# Tuning an antibody against a helix and its neighbouring loops in FtsQ

A tyrosine on a helix is the lone aromatic residue at this site on FtsQ, a bacterial cell division protein. Around it lie charged side chains and glycine-containing loops with accessible backbone.

Target sequence: MRTDINGAQEAYRRYPWIASVMVRRRFPDTVEVVLTERKPVARWGDHALVDGEGNVFEARLDRPGMPVFRGAEGTSAEMLRRYDEFSTVLAKQGLGIKEMTYTARSAWNVVLDNGITVRLGRETR

Starting antibody Fv: VH: QVQLKESGPGILQPSQTLSLTCSFSGFSIDDHNVVISWIRQPSGKGLEWLAHILHKDLKFYNPSLKSRLKISKDTSNNQVFLKITSVDTADTATYYCVQTIQNYWGQGTSVTVSS VL: DIVLTQSPGSLAVSLGQRATISCRASESVTTELFISLHWYQQKPGQPPKLLIYRGSNRASGIPDRFSGSGSRTDFTLTINPVEADDVATYYCQQMLDGRMTFGAGTKLEIK

Predicted complex (target, then binder):
């Protein structure tokens, strides 16, 4: 039996929840497949998620404590860094972040769980 | 659905270590918007905060009890633990596990330290 | 630690009247951005229930006859009008700098 290992890897990589795939032939007749599942940190707009490495993938998960990020394509990693900074300070006061928006002019809008909106200047902490 | 449930020994003797478990669902302890807190209440008395645990294993303790408290987590099993060493009758209380940011409370578990 | 002093320790109020509960903090619990003072209601056999967060904001599902006011060190919970369902103990709570403390509680009864 001949197995297309590269083709199998490509097929698994099409599933949004799969972060990595290793497919390996083991003599004499075994194919080993190791899958790593993505671990989402936040929602990305209405139809996607972002994982801890900043990768955006189309999937749906609605979990309490999961914020919504809104930003241009390619800004997810920066949004994660700022989320980590802001949320740690706020959590010490029992506050969570409901939504973060990174605007076209590099300004931040942060909506807290209590509905308050905090505006942060252009590319400042 | 967010749920938190406390479990503990019910009754123990002075000088023993009280071990409490908070089992939860509907969120991950590693989410930045999650603070798990332990709060206790002796019968007929007020509320007393014991400890918090946050993401990245950040921990805070009530200073008056700090030497006796240890909070820890098991992310893969969705559990948070609290240990209180060298208990005495003053530690008799209902113990609550709380997701503080979202304001979800467990039902509480009763602990009696009897001499 | 920040000590929260509630007064009175108990009060009895006629149905339809106003109840006022005070909480005084030993240090300001108000920062430039936030008020770290919250109010809880607790009925016997139940865990505490959040009423008012951050000084004056009603929690979801809390009727508008509950209101909170104050800043820095002096805070007030007002219940107007008082209804039979409001018989409970009320606590103020702060969580500035990750260290949580509670007031001693105020028992509300119907006269």
């Amino acid at each position: 039996m001949r197995t297309d290992i590269n083709g199998a890897q490509e097929a698994y990589r099409r599933y949004p929840w799969i972060a990595s795939v290793m497919v390996r032939r083991r003599f004499p007749d075994t194919v080993e497949v190791v899958l790593t599942e993505r671990k989402p940190v936040a929602r990305w707009g209405d139809h996607a998620l972002v994982d801890g490495e900043g990768n955006v993938f189309e999937a749906r998960l609605d979990r309490p404590g999961m914020p919504v990020f809104r930003g241009a394509e390619g800004t997810s990693a920066e949004m994660l860094r700022r989320y980590d900074e802001f949320s740690t300070v706020l959590a010490k006061q029992g506050l969570g972040i409901k939504e973060m928006t990174y605007t076209a002019r590099s300004a931040w809008n942060v909506v807290l769980d209590n509905g308050i909106t905090v505006r942060l200047g252009r590319e400042t902490r | 659905q967010v749920q938190l449930k406390e479990s503990g020994p019910g009754i123990l003797q002075p000088s023993q270590t009280l071990s409490l478990t908070c089992s939860f669902s509907g969120f991950s302890i590693d989410d930045h918007n999650v603070v798990i807190s332990w709060i206790r209440q002796p019968s007929g008395k007020g509320l007393e905060w014991l400890a918090h645990i946050l993401h990245k294993d950040l921990k805070f303790y009530n200073p008056s009890l700090k030497s006796r408290l240890k909070i820890s987590k098991d992310t893969s099993n969705n559990q948070v633990f609290l240990k209180i060493t060298s208990v005495d009758t003053a530690d008799t209380a209902t113990y609550y596990c709380v997701q503080t940011i979202q304001n979800y409370w467990g039902q509480g578990t009763s602990v009696t330290v009897s001499s | 630690d920040i000590v929260l002093t509630q007064s009175p320790g108990s009060l009895a109020v006629s149905l339809g009247q106003r109840a006022t509960i005070s909480c005084r903090a030993s240090e300001s619990v108000t920062t430039e951005l936030f008020i770290s003072l919250h109010w809880y209601q607790q009925k016997p056999g139940q865990p505490p229930k959040l009423l008012i967060y951050r000084g004056s904001n009603r929690a979801s599902g809390i009727p508008d006859r509950f209101s909170g006011s104050g800043s820095r060190t002096d805070f007030t919970l007002t219940i107007n009008p008082v209804e039979a369902d409001d018989v409970a103990t009320y606590y103020c709570q702060q969580m500035l700098d990750g260290r949580m403390t509670f007031g001693a509680g105020t028992k509300l009864e119907i006269k």

Numbering runs sequentially along each chain. Antibody residues are labelled heavy-chain or light-chain, and all others belong to FtsQ. Structures and binding effects alike were computed, not measured. Each round modified the best design so far and was compared with it.

## Round 1: heavy-chain H32W + F60L

Heavy-chain H32W + F60L was predicted to diminish binding. The CDR-H1 histidine had rested against Y83, D84 and S87 and hydrogen-bonded to D84, while the CDR-H2 phenylalanine touched K92. The variant could not be placed reliably, so either substitution could have been responsible.

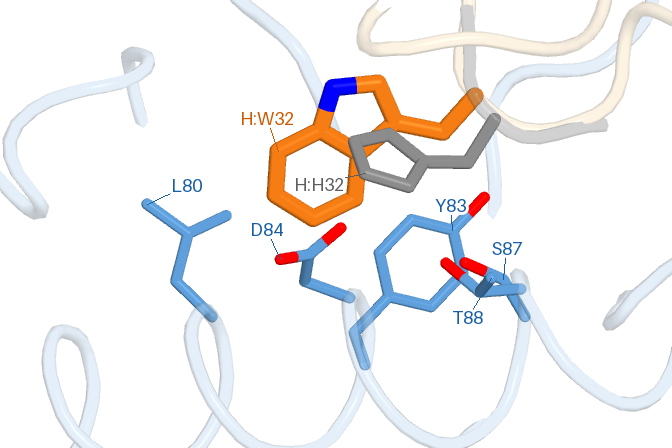
Heavy-chain H32W near Y83, D84 and S87, with the old side chain gray, the new one orange and target residues blue. The close-ups each come from a single predicted structure, whose polar contacts are dashed; the text goes by what most predictions agree on, which may be fewer bonds.

## Round 2: heavy-chain I101W

With heavy-chain I101W, predicted affinity fell sharply. The CDR-H3 isoleucine had nestled against A91, G94, L95 and G96, where the helix gives way to a loop. No trustworthy complex emerged, perhaps because tryptophan was too bulky there.

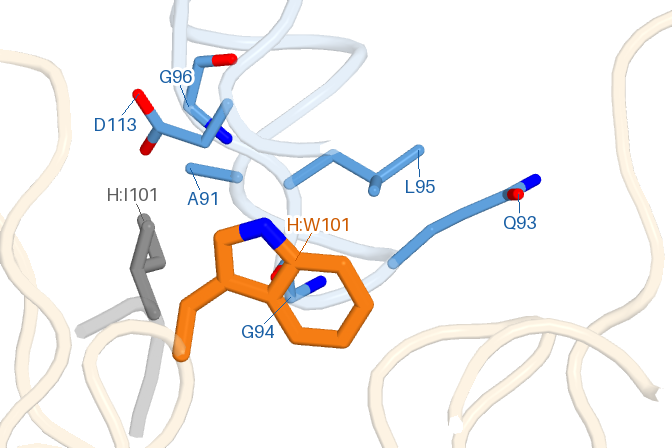
Heavy-chain I101W overlaid on the earlier pose, beside A91, G94 and L95.

## Round 3: heavy-chain N33Q

Heavy-chain N33Q was predicted to boost binding and was carried forward. The CDR-H1 asparagine had hydrogen-bonded to the backbone of G65 and I97. Glutamine kept both bonds and added packing and a hydrogen bond with Y83, plausibly because its extra methylene extended the amide's reach. Heavy-chain Q102 also engaged P64, although a few packing contacts disappeared elsewhere.

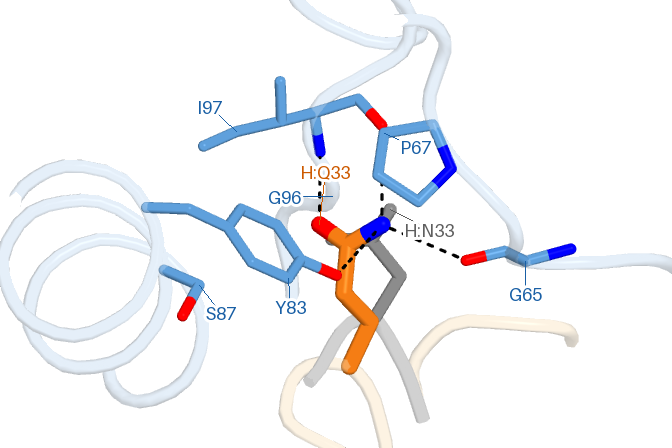
Heavy-chain N33Q among G65, Y83 and I97.

## Round 4: heavy-chain V35W + light-chain M95Q

Heavy-chain V35W + light-chain M95Q brought a large predicted loss. The CDR-H1 valine had touched A91, and the CDR-L3 methionine G94. Added bulk or added polarity may have spoiled these close contacts, but the variant's placement was too uncertain to tell.

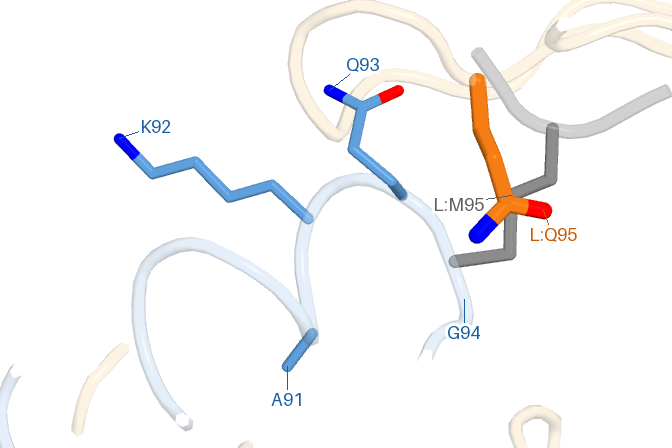
Light-chain M95Q near Q93 and G94.

## Round 5: light-chain G98D

Predicted binding was weaker with light-chain G98D. The CDR-L3 glycine had shared a backbone-to-backbone hydrogen bond with K92, and aspartate formed a salt bridge instead. The antibody shifted, and heavy-chain Q33 lost its bonds to G65 and I97 and its packing on Y83. The charge pair and new contacts with T88 and Q93 apparently failed to compensate.

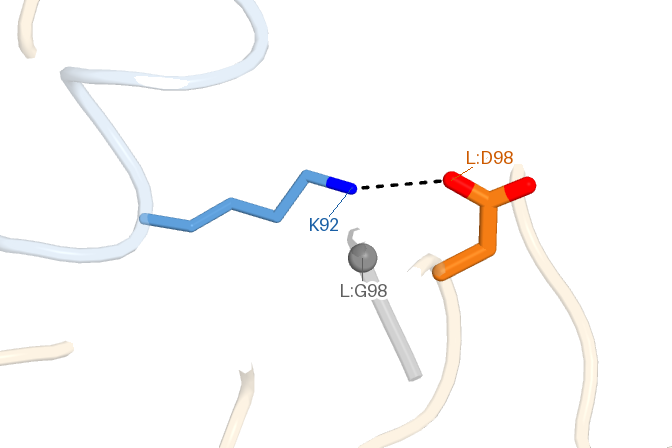
Light-chain G98D beside K92, with the old binder overlaid on the new pose.

## Round 6: heavy-chain H32P + Q33N

Heavy-chain H32P + Q33N was predicted to be harmful. Proline still touched Y83 and D84 but could not supply histidine's hydrogen bond to D84, although heavy-chain H55 gained one. Asparagine kept glutamine's hydrogen bonds while losing its packing on I97. Since it too bonded to Y83 here, that bond alone probably did not explain glutamine's earlier advantage.

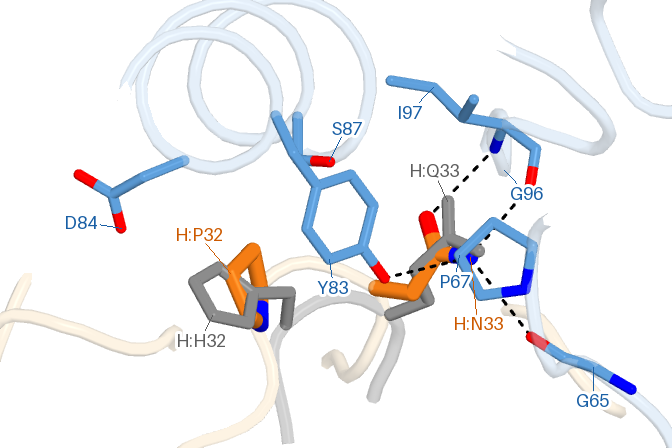
Heavy-chain H32P + Q33N near Y83, D84 and I97.

## Round 7: light-chain F34K + Y53W

Light-chain F34K + Y53W was predicted to diminish binding greatly. The CDR-L1 phenylalanine had lain against Q93 and L95, whereas the framework tyrosine had no consistent contact. Losing the phenylalanine ring was a plausible cause, but the pair gave no dependable structure and their effects could not be separated.

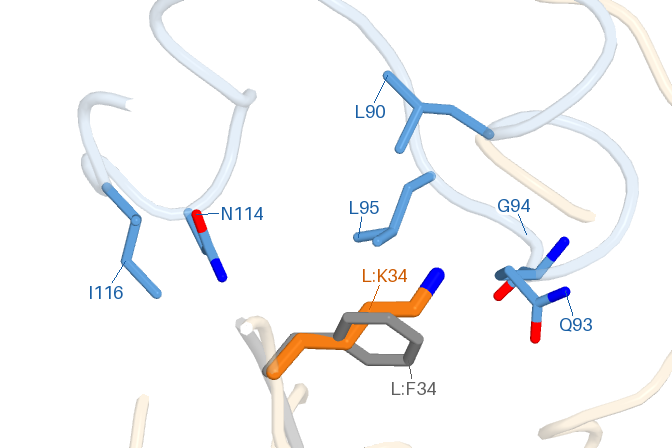
Light-chain F34K overlaid on the earlier pose, near Q93 and L95.

## Round 8: heavy-chain H32F + Q33F

Predicted affinity fell steeply with heavy-chain H32F + Q33F. The original side chains had hydrogen-bonded to D84, Y83 and the backbone of G65 and I97. Phenylalanine side chains cannot make such bonds, which may be why no convincing binding arrangement was found.

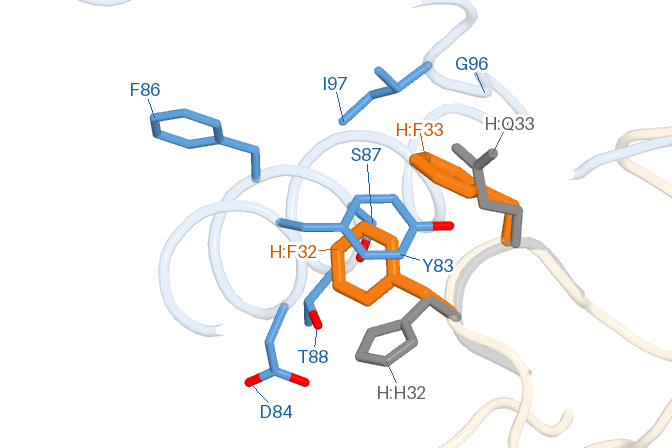
Heavy-chain H32F + Q33F overlaid on the earlier pose, beside Y83, D84 and I97.

## Round 9: heavy-chain L54M + light-chain R99L

Heavy-chain L54M + light-chain R99L gave a predicted gain, and both were kept. In CDR-H2, methionine covered A91 and K92 as leucine had. Neither arginine nor leucine at the CDR-L3 position held a lasting target contact, though light-chain M95 regained Q93. These small differences did not explain the gain or single out either substitution.

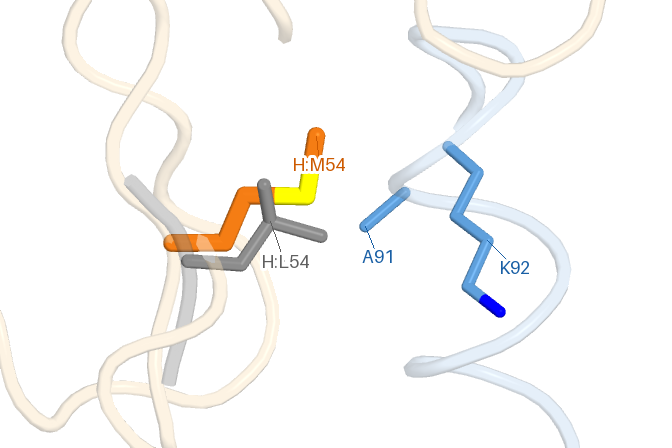
Heavy-chain L54M against A91 and K92.

## Round 10: heavy-chain Q33L

Heavy-chain Q33L was predicted to be very harmful, and its complex could not be modelled with confidence. Leucine is similar in size to glutamine but lacks the amide that had linked G65, I97 and Y83. Together with the asparagine and phenylalanine variants, this suggested that the position needed hydrogen bonding as well as packing.

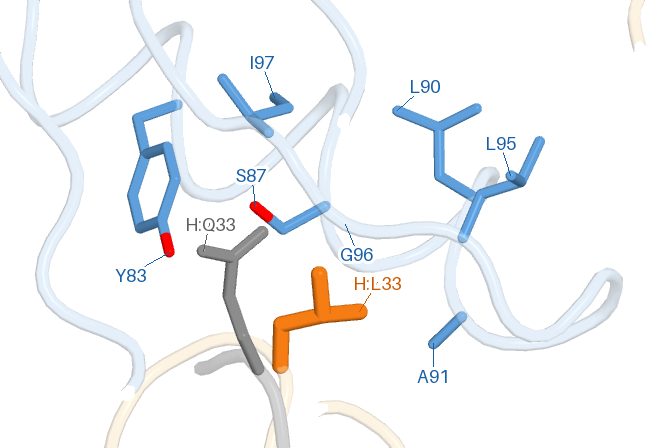
Heavy-chain Q33L near Y83, G96 and I97.

## Round 11: heavy-chain T100I + light-chain R54S

Predicted affinity rose with heavy-chain T100I + light-chain R54S, which became the best design so far. The CDR-H3 threonine had made no regular contact, and isoleucine only grazed G94. The CDR-L2 arginine had bonded to the backbone of Q93 and G94 and touched L95 and N114, while serine merely brushed N114. The contacts therefore left the gain unexplained.

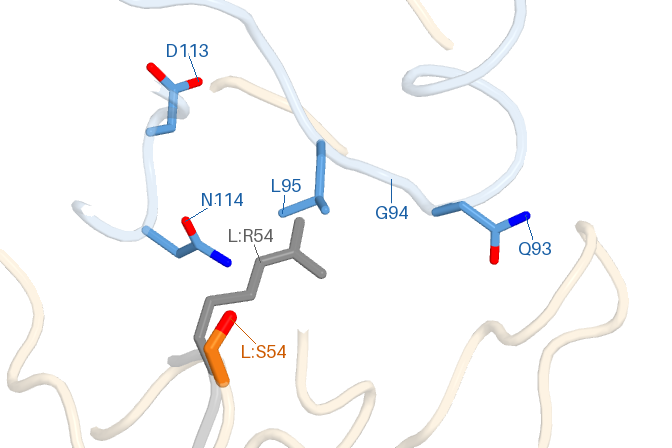
Light-chain R54S near Q93, G94 and N114.

## Round 12: heavy-chain Q102F + light-chain Y53H

Heavy-chain Q102F + light-chain Y53H left predicted binding about the same and was not kept. In CDR-H3, phenylalanine retained glutamine's contact with G65 but lost P64. Histidine touched N114 as tyrosine had, and light-chain N57 gained a bond to that residue's backbone. Small gains and losses may have cancelled.

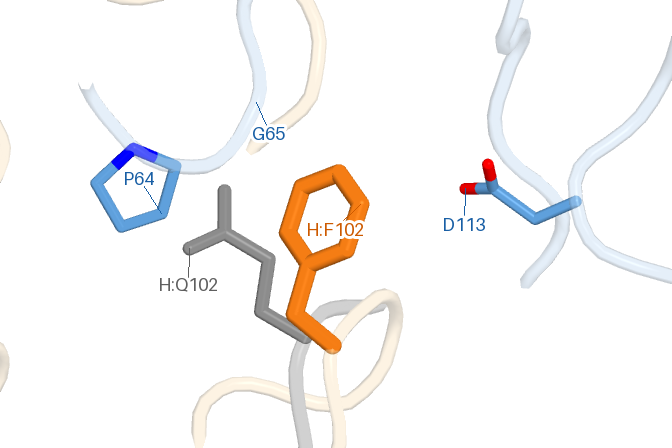
Heavy-chain Q102F beside P64 and G65.

## Round 13: light-chain F34K

Light-chain F34K alone produced a large predicted loss, again without a reliable complex. This substitution was thus sufficient to do damage without its partner from round 7. A flexible, charged lysine was probably a poor replacement for a flat ring lying against Q93 and the hydrophobic L95.

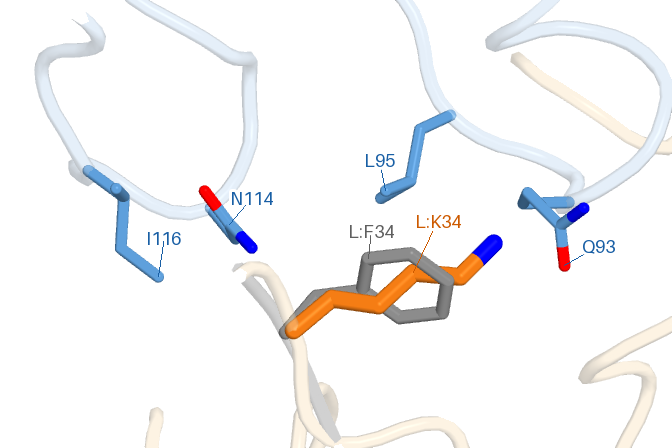
Light-chain F34K overlaid on the earlier pose, beside Q93, L95 and I116.

## Round 14: heavy-chain L58V

Heavy-chain L58V was predicted to be harmless but no improvement, so leucine stayed. The shorter valine lost the CDR-H2 leucine's contact with K92, while heavy-chain Q102 gained a bond to the P64 backbone. This particular contact with K92 seemed dispensable.

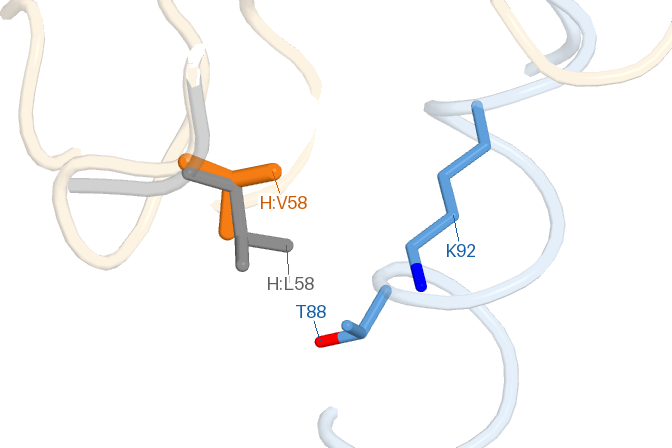
Heavy-chain L58V near T88 and K92.

## Round 15: heavy-chain L58F + light-chain N57F

Predicted affinity hardly moved with heavy-chain L58F + light-chain N57F, and neither was retained. The heavy-chain phenylalanine kept leucine's contact with K92 and reached T88, while the CDR-L2 one skimmed N114 as asparagine had. Further packing appeared on T88 and V118, but the broader coverage apparently added little.

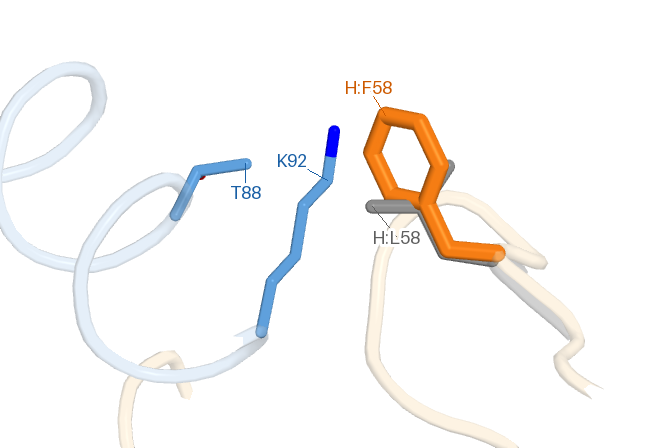
Heavy-chain L58F against T88 and K92.

## Round 16: heavy-chain V35N + light-chain D97S

Predicted binding was much weaker with heavy-chain V35N + light-chain D97S. The polar asparagine largely gave up valine's packing on A91. In CDR-L3, aspartate had held Q93 through hydrogen bonds, including one involving backbone, whereas serine scarcely reached it. Either loss, or both, could have mattered.

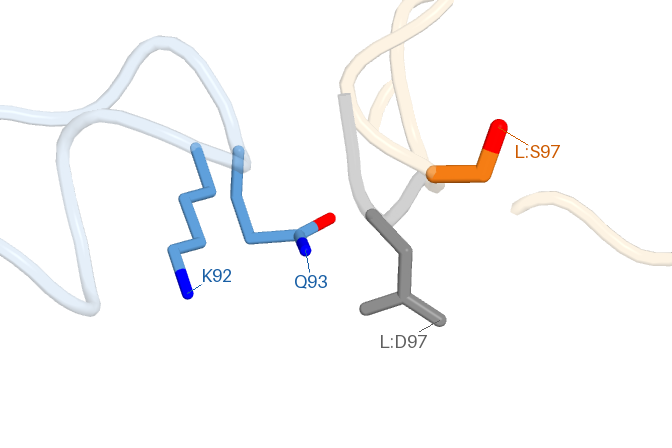
Light-chain D97S beside K92 and Q93.

## Round 17: heavy-chain M54D + light-chain G98Q

Heavy-chain M54D + light-chain G98Q was predicted to diminish binding severely. Aspartate lost methionine's contacts with A91 and K92, and heavy-chain V35 also left A91. Glutamine preserved glycine's backbone bond with K92 and added packing. Uncovering A91 seemed the likelier cause, although neither substitution was tested alone.

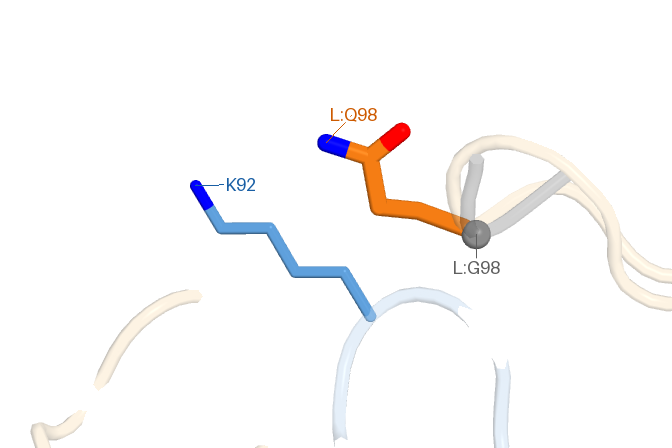
Light-chain G98Q beside K92.

## What FtsQ wants from a binder

The best design overall came from round 11 and carried heavy-chain N33Q + L54M + T100I and light-chain R54S + R99L. Its predicted binding was much stronger than the starting antibody's, with moderate confidence in the modelled interface.

Final sequences: VH: QVQLKESGPGILQPSQTLSLTCSFSGFSIDDHQVVISWIRQPSGKGLEWLAHIMHKDLKFYNPSLKSRLKISKDTSNNQVFLKITSVDTADTATYYCVQIIQNYWGQGTSVTVSS VL: DIVLTQSPGSLAVSLGQRATISCRASESVTTELFISLHWYQQKPGQPPKLLIYSGSNRASGIPDRFSGSGSRTDFTLTINPVEADDVATYYCQQMLDGLMTFGAGTKLEIK

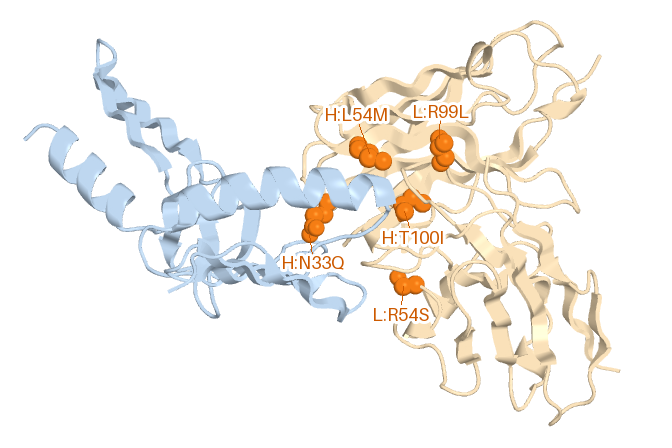
The final complex, with FtsQ pale blue, the antibody pale orange and side chains that differ from the start as orange spheres.

The predictions favored an amide, preferably glutamine, at heavy-chain 33 to link Y83 with the backbone of G65 and I97. They also favored moderately sized hydrophobic side chains around A91, at heavy-chain 35, 54 and 101, and phenylalanine at light-chain 34 against Q93 and L95. Glycine at light-chain 98 preserved the backbone bond to K92. Heavy-chain H32 and light-chain D97 supplied polar partners for D84 and Q93, although support for them, and for heavy-chain 35 and 54, came only from paired substitutions.

The predictions argued against removing the heavy-chain 33 amide, placing tryptophan or polar groups against A91, putting lysine beside L95, or gaining a K92 salt bridge at the cost of the pose. Heavy-chain 58 tolerated both smaller and larger hydrophobic residues, but extra packing there brought no predicted gain.